A serine at the very start of a helix, where backbone amides lie open to hydrogen bonding, marks this site on a Mycobacteriales anti-sigma factor antagonist. Nearby is a patch of leucine and valine side chains. The starting design, a 64-residue minibinder, covers the site with three strands and a helix. All structures and binding effects described here are computed, not measured.

Target: MTADESGLGPQHFDVIVEWRDQDVVLSVSGELDLVTAPDLSESVALVLEKSPSAVVIDLSDVGFLASAGMSLLASTHQQLGGTAGFAVVADGPATGRPLTLVGLDEVFGIYATVDEALVAIHAGRS

Starting binder: QHYEYAYTLEPVEKDGKNLYALTQYRYNEEKEVYEYLETAYMPLNDEIGRKMRETAERYFGEYQ

Computed backbone of the complex, before any changes:
């Protein structure tokens, strides 16, 4: 029954960091909540030390977004303070809809794909 | 008819800073009520915080 333990893997939290030149994409998977948000916060802190031009947090594989995750997104945007482009990728009922319903689309850009987010950030910076 | 999650947003002071507490509830289909899930704190400027609080009251005011 080892498959039952690995069957919890799709809901296992992970952060994958990908640099695209001076831009960074943090691709998050699993559930983003009070328990897991500190792990994403640590990854954010590490990439910000390298002074990226744009930070994109990709929630496409996040199955549940709790208030702690939303708080981290808002805190990251505030910490950047306009020194880098910031956007969130969220397209679906688990992430995009909750973000819009609470009004965080008034705080930072929310896009359906990473490419759209980067295009929007670059257009605003050029 | 009902959202899977509901939210409240309240201005608070935490660790000497003025923040907003975002409390999340999850709808329990069997009991037909929203149940507390978690609270987190976020920095928002006052204009945006008031607007988000207003939105939460409009959509989720039944938890106040």
């Amino acid at each position: 029954m080892t498959a039952d333990e690995s069957g919890l893997g799709p809901q296992h939290f992970d952060v994958i960091v990908e640099w695209r030149d001076q831009d960074v994409v943090l691709s998050v998977s699993g559930e983003l909540d009070l328990v897991t948000a500190p792990d994403l916060s640590e990854s954010v802190a590490l990439v910000l030390e390298k002074s990226p031009s744009a930070v994109v947090i990709d929630l496409s594989d996040v199955g549940f977004l709790a208030s702690a995750g939303m708080s981290l997104l808002a805190s990251t945007h505030q910490q950047l303070g306009g020194t880098a482009g910031f956007a969130v990728v969220a397209d679906g009922p688990a992430t995009g809809r909750p973000l819009t319903l609470v009004g965080l689309d008034e705080v930072f850009g929310i896009y359906a794909t990473v490419d759209e987010a980067l295009v929007a950030i670059h257009a605003g910076r050029s | 008819q009902h959202y899977e999650y509901a939210y409240t947003l309240e201005p608070v002071e935490k660790d000497g800073k003025n923040l907003y507490a975002l409390t999340q509830y999850r709808y329990n289909e069997e009991k037909e009520v929203y149940e507390y899930l978690e609270t987190a704190y976020m920095p928002l400027n006052d204009e945006i915080g008031r607007k988000m609080r207003e939105t939460a009251e409009r959509y989720f005011g039944e938890y106040q």

Each step makes replacements in the parent, the best binder so far.

## Step 1: Y7Q, Q24R, A40G, M42F

Against the parent, Y7Q, Q24R, A40G and M42F together are predicted to leave a poorer binder. The pose shifts. Q7 and R24 hydrogen-bond to the target backbone at L101 and L65 respectively, but G40 gives up the alanine's packing against target S67 and A68, and F42 misses target A74 and L104. The new bonds apparently fail to repay the lost packing.

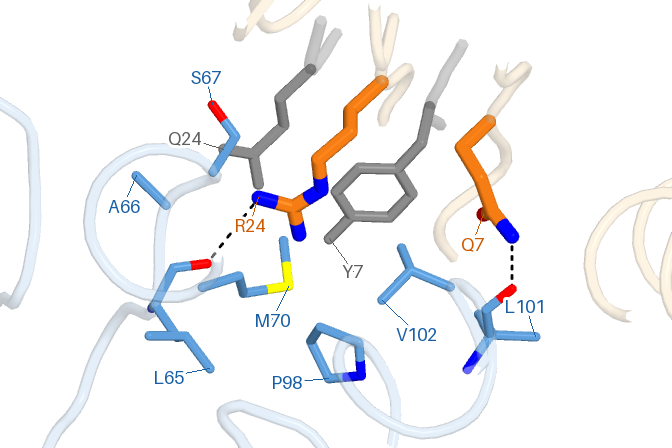
Q24R and Y7Q, with old side chains gray and new ones orange, beside target L65, M70, L101 and V102 in blue. Throughout, dashed lines are the polar contacts of just the one model drawn; the discussion ignores those that don't recur across predictions.

## Step 2: T39V, K51R

T39V with K51R has essentially no computed effect on binding, so the parent stays. Binder position 39 only grazes target S67 either way, and arginine at 51 keeps the lysine's salt bridge to target E106. One positive side chain seems to serve as well as the other.

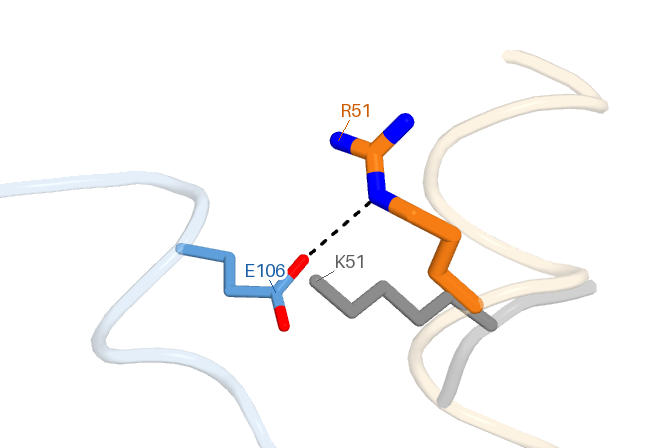
K51R beside target E106.

## Step 3: Y7R, M42F

The Y7R and M42F variant's modelled hold on the target is far looser. In the parent, Y7 lies against target M70 and V102, while M42 meets target M70, S71, A74 and L104. The variant cannot be placed reliably, so its contacts are unknown. A charge on a nonpolar surface and a rigid ring in place of a flexible chain are both plausible costs.

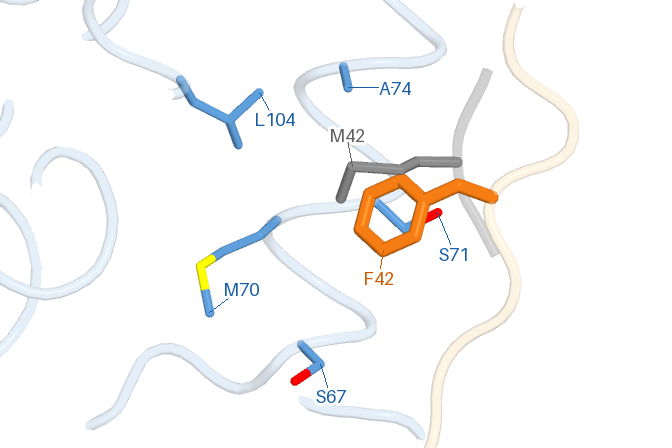
M42F with target S67, M70, S71, A74 and L104.

## Step 4: L22Q, E38P

Once L22Q and E38P are introduced, the binder is predicted to become much weaker, with no dependable pose. The parent's E38 hydrogen-bonds to the backbone of target L34, S67 and A68, and a carboxylate is well suited to the free amides of a helix's first turn. Proline offers neither that carboxylate nor a backbone NH. Glutamine also puts a polar group where L22 meets target M70. Either could contribute.

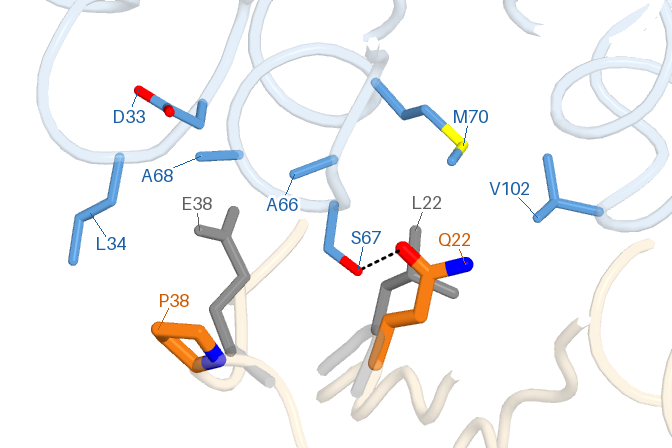
E38P and L22Q with target L34, S67, A68 and M70.

## Step 5: L22H, E38W, P43S, L44V

With L22H, E38W, P43S and L44V, affinity is expected to fall sharply. No trustworthy complex emerges. Tryptophan cannot reproduce the glutamate's hydrogen bonds, but L22 is again replaced alongside it, as is P43, which rests on target A74, S75 and Q78. The loss cannot be assigned to one position.

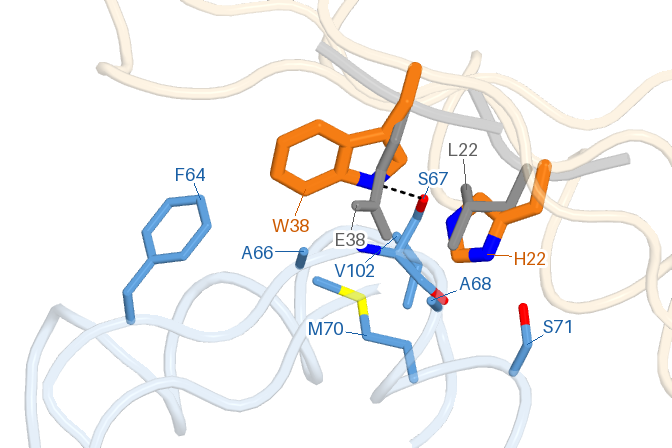
E38W and L22H with target A66, S67, A68 and M70.

## Step 6: L22F, Y41D, T55V, A56I

If L22F, Y41D, T55V and A56I are engineered into the binder, the target is predicted to find it a tighter partner. F22 keeps the leucine's contacts with target S67 and M70 and also reaches V102. On the binder helix, V55 settles against target V102 and G103, and I56 against V102, where threonine and alanine made little or no contact. D41 retains the backbone hydrogen bond to target S71.

Enclosing the target's valine in nonpolar side chains probably explains the gain, though no replacement is tested alone. All four pass into the new parent.

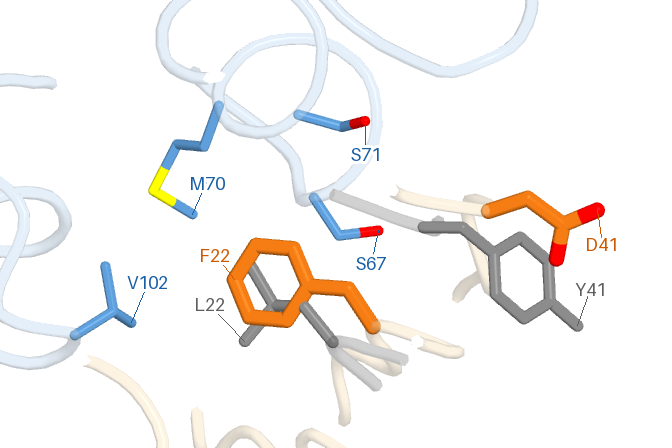
L22F and Y41D with target S67, M70, S71 and V102.

## Step 7: D41Y, M52F

D41Y and M52F are predicted to leave a far poorer binder than this parent. Position 41 loses its backbone bond to target S71. F52 touches target V102 and L104 as methionine does, but binder I56 and Y59 lose their contacts with target V102 and L101. The stiff ring may hold the helix away, although the return to tyrosine may also matter.

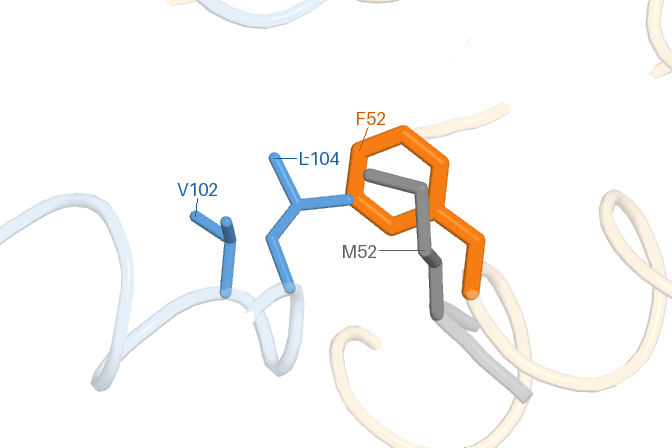
M52F with target V102 and L104.

## Step 8: L37D, V55L

L37D with V55L is about neutral for computed binding, and neither is kept. D37 scarcely reaches target F64, on which the leucine rests, and L55 exchanges the valine's packing on target V102 and G103 for a glancing contact with G103. Binder M42 regains target L104, which may offset these losses.

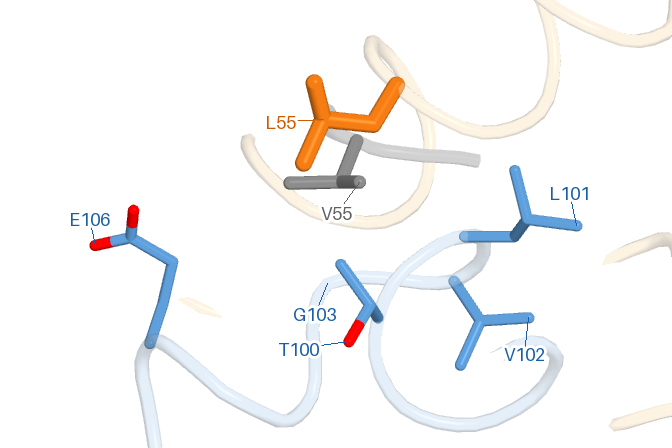
V55L with target L101, V102 and G103.

## Step 9: Y3D, E38Y, A40D, V55L

With Y3D, E38Y, A40D and V55L, the modelled hold is far looser, and the pose is uncertain. V55L was tolerated in step 8, so suspicion falls on the others. Tyrosine removes the carboxylate at 38, while aspartates bring charge to positions that lie against the target's nonpolar L101 and A68.

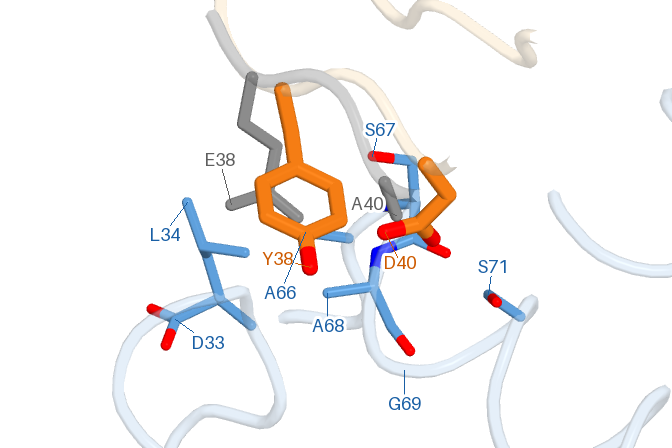
E38Y and A40D, with the variant laid onto the parent's pose, near target D33, L34, S67 and A68.

## Step 10: F22L, I56A

Once F22L and I56A are introduced, the binder is expected to become weaker. This undoes half of step 6. L22 touches the same target residues as phenylalanine, but A56 falls short of target V102, and binder V55 loses that contact too. Binder E38 also drops a hydrogen bond to target S67. The larger pair appears to fill the interface better.

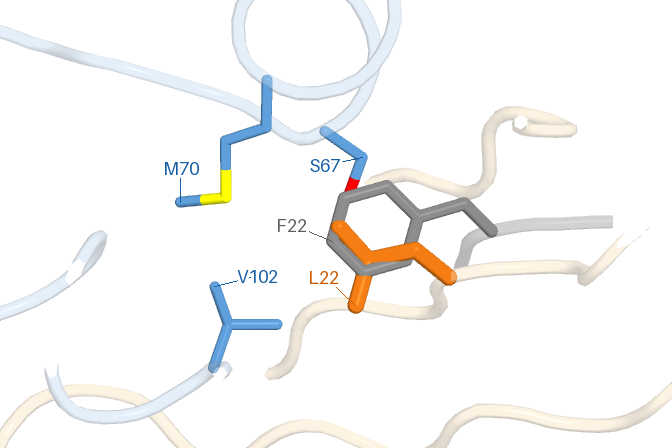
F22L with target S67, M70 and V102.

## Step 11: Y5H, M52Q

With Y5H and M52Q, predicted affinity decreases steeply. H5 still lies against target F64. Q52 hydrogen-bonds to the backbone of target G103 and L104 but abandons the methionine's packing on V102 and L104. An amide must shed water to make such bonds, so they may be poor compensation for nonpolar contact.

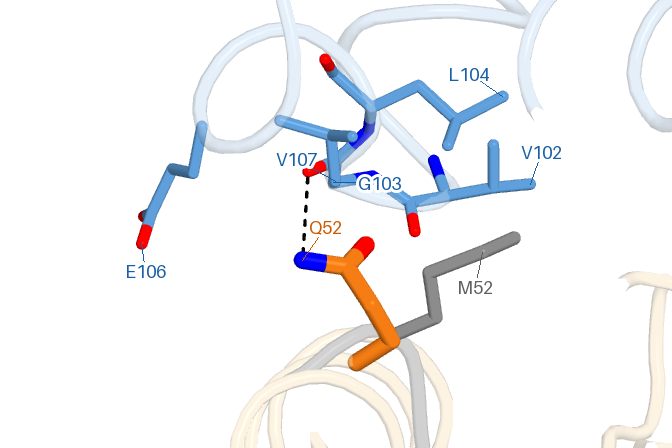
M52Q with target V102, G103 and L104.

## Step 12: Q24R, A40E, L44I, F60H

Given Q24R, A40E, L44I and F60H, the target is expected to find the binder a much looser partner. The variant has no well-defined placement. In the parent, Q24 bonds to the backbone of target S67, while A40, L44 and F60 rest on target A68, A74 and L101 respectively. Long charged side chains may crowd the start of the target helix, and histidine is a more polar neighbor for L101.

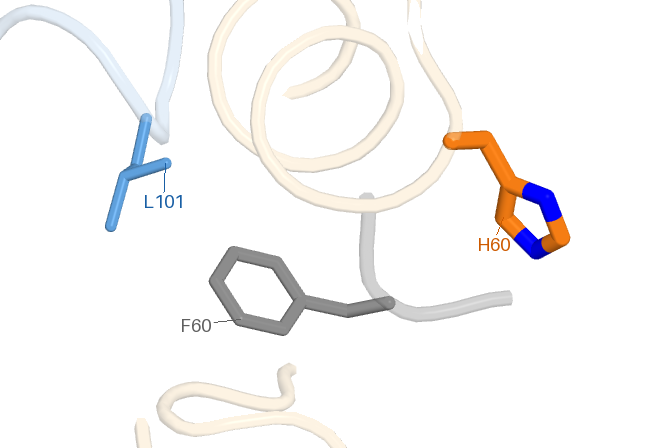
F60H, with the variant laid onto the parent's pose, beside target L101.

## Step 13: M42E, Y59N

Against the parent, M42E and Y59N are predicted to give a better binder. N59 preserves the tyrosine's contact with target L101 and adds a hydrogen bond to its backbone. E42 only brushes target S71 and S75, whereas methionine packs against S71, but binder D41, L44 and I48 gain contacts with target L34, S71 and A74. The benefit could come from the new bond or from this resettling. Both replacements are carried forward.

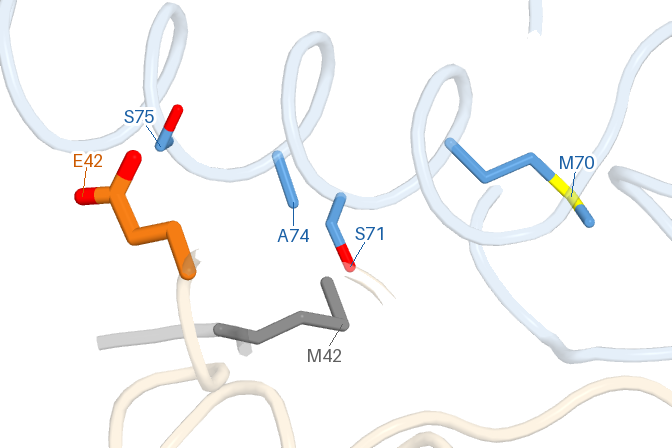
M42E with target M70, S71, A74 and S75.

## Step 14: Y5K, K51Y

Y5K with K51Y is computed to be strongly unfavorable. K5 makes only slight contact with target F64, against which the tyrosine ring packs. Y51 actually meets target E106 and V107 more closely than lysine does, but carries no charge to complement E106. Losing the ring at 5, the charge at 51, or both may be responsible.

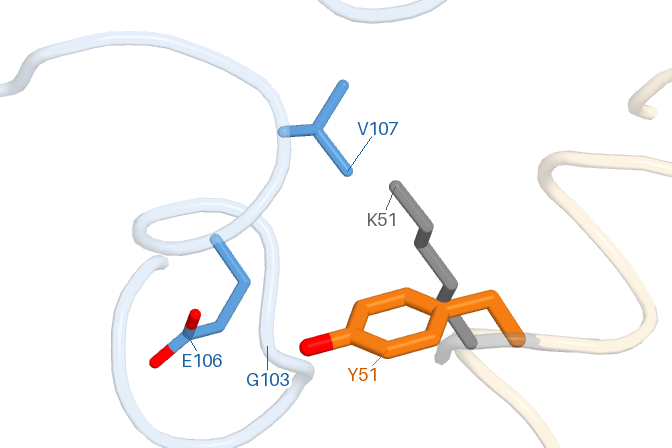
K51Y with target G103, E106 and V107.

## Step 15: A40K, E42R

The A40K and E42R variant's predicted hold is far looser, and no reliable pose is found. Lysine needs much more room than the alanine facing target A68, and arginine adds bulk and reverses the charge near target S71 and S75. Crowding along the target helix is a reasonable inference.

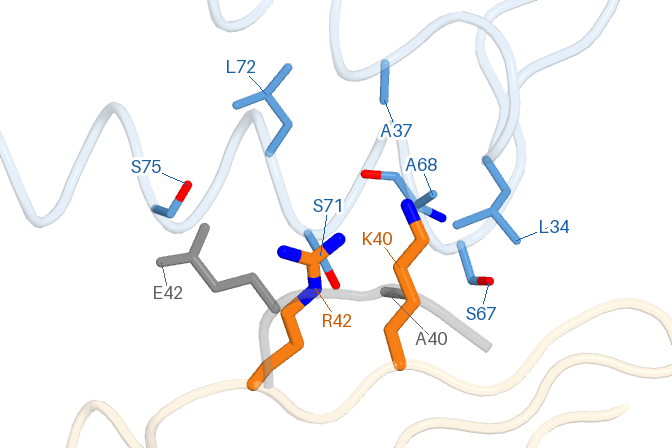
E42R and A40K, with the variant laid onto the parent's pose, near target L34, A68, S71 and S75.

## Step 16: E42S, D46I

Once E42S and D46I are introduced, the binder is predicted to become tighter. S42 hydrogen-bonds to target S71, which glutamate only skims. Binder F22 gains packing on S71 and a backbone bond to target S67, and the backbone of binder P43 bonds to target Q78. Position 46 makes no lasting target contact before or after, so the small serine is the likelier cause, though an indirect effect of I46 remains possible. Both enter the parent.

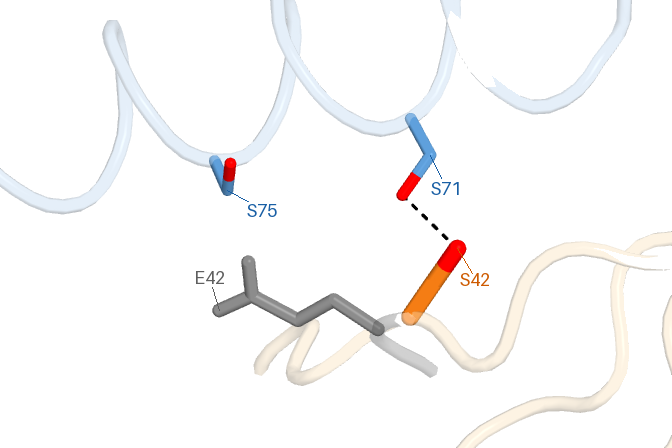
E42S with target S71 and S75.

## Step 17: F22L, M52W

With F22L and M52W, affinity is expected to drop greatly. L22 loses the ring's contacts with target S71 and V102. W52 reaches target M70 and A74 and keeps L104, but trades packing on V102 for a bond to its backbone. The bond from binder S42 to target S71 also disappears. Uncovering V102 probably costs more than the tryptophan's wider reach returns.

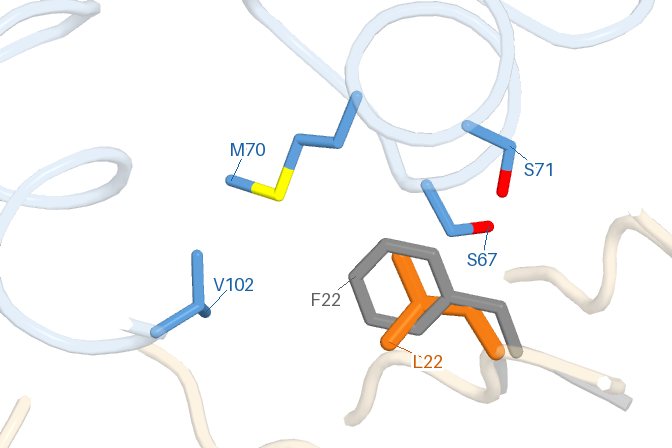
F22L with target S67, M70, S71 and V102.

## Step 18: Q24N, K51R

If Q24N and K51R are built in, the target is predicted to find an essentially unchanged partner, and the parent stands. The shorter amide at 24 still bonds to the backbone of target S67. R51 remains against target E106 without the lysine's salt bridge, which suggests that this particular bridge is dispensable.

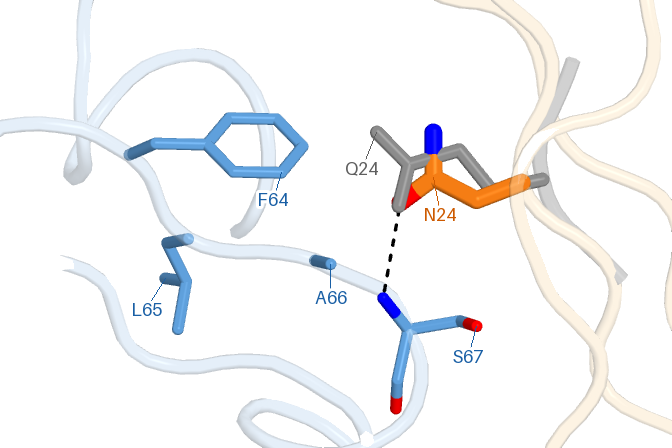
Q24N with target F64, L65, A66 and S67.

## What the target asks of a binder

The best design is the product of step 16, predicted to bind far better than the start and with a confidently modelled interface. It carries L22F, Y41D, M42S, D46I, T55V, A56I and Y59N.

Final binder: QHYEYAYTLEPVEKDGKNLYAFTQYRYNEEKEVYEYLETADSPLNIEIGRKMREVIERNFGEYQ

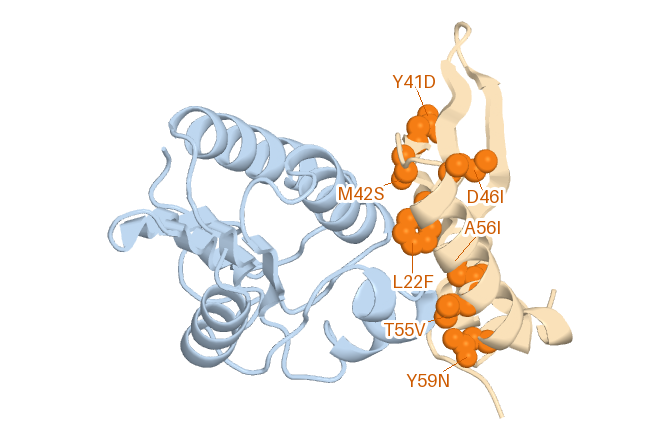
The final complex, with the target pale blue, the binder pale orange and side chains that differ from the start as orange spheres.

Because replacements always came in groups, preferences at single positions are inferences. The predictions favor a nonpolar cover over target M70, L101, V102 and L104, supplied by aromatic rings at binder positions 7, 22 and 60, flexible methionine at 52, and branched side chains at 55 and 56. Binder Y5 similarly covers target F64.

Around that cover, they favor well-placed polar groups on the binder: glutamate at 38 for the backbone of target S67 and A68, an amide at 24 for S67, serine at 42 for S71, and asparagine at 59 for the backbone of L101. Alanine suits position 40, opposite target A68, and either lysine or arginine serves at 51, near target E106.

The predictions argue against removing the binder's carboxylate at 38, placing glycine or a charged residue at 40, or putting phenylalanine or arginine at 42. They also disfavor rings at 52, and polar replacements at 7, 22 or 52, where a new hydrogen bond seems unlikely to make up for lost nonpolar packing.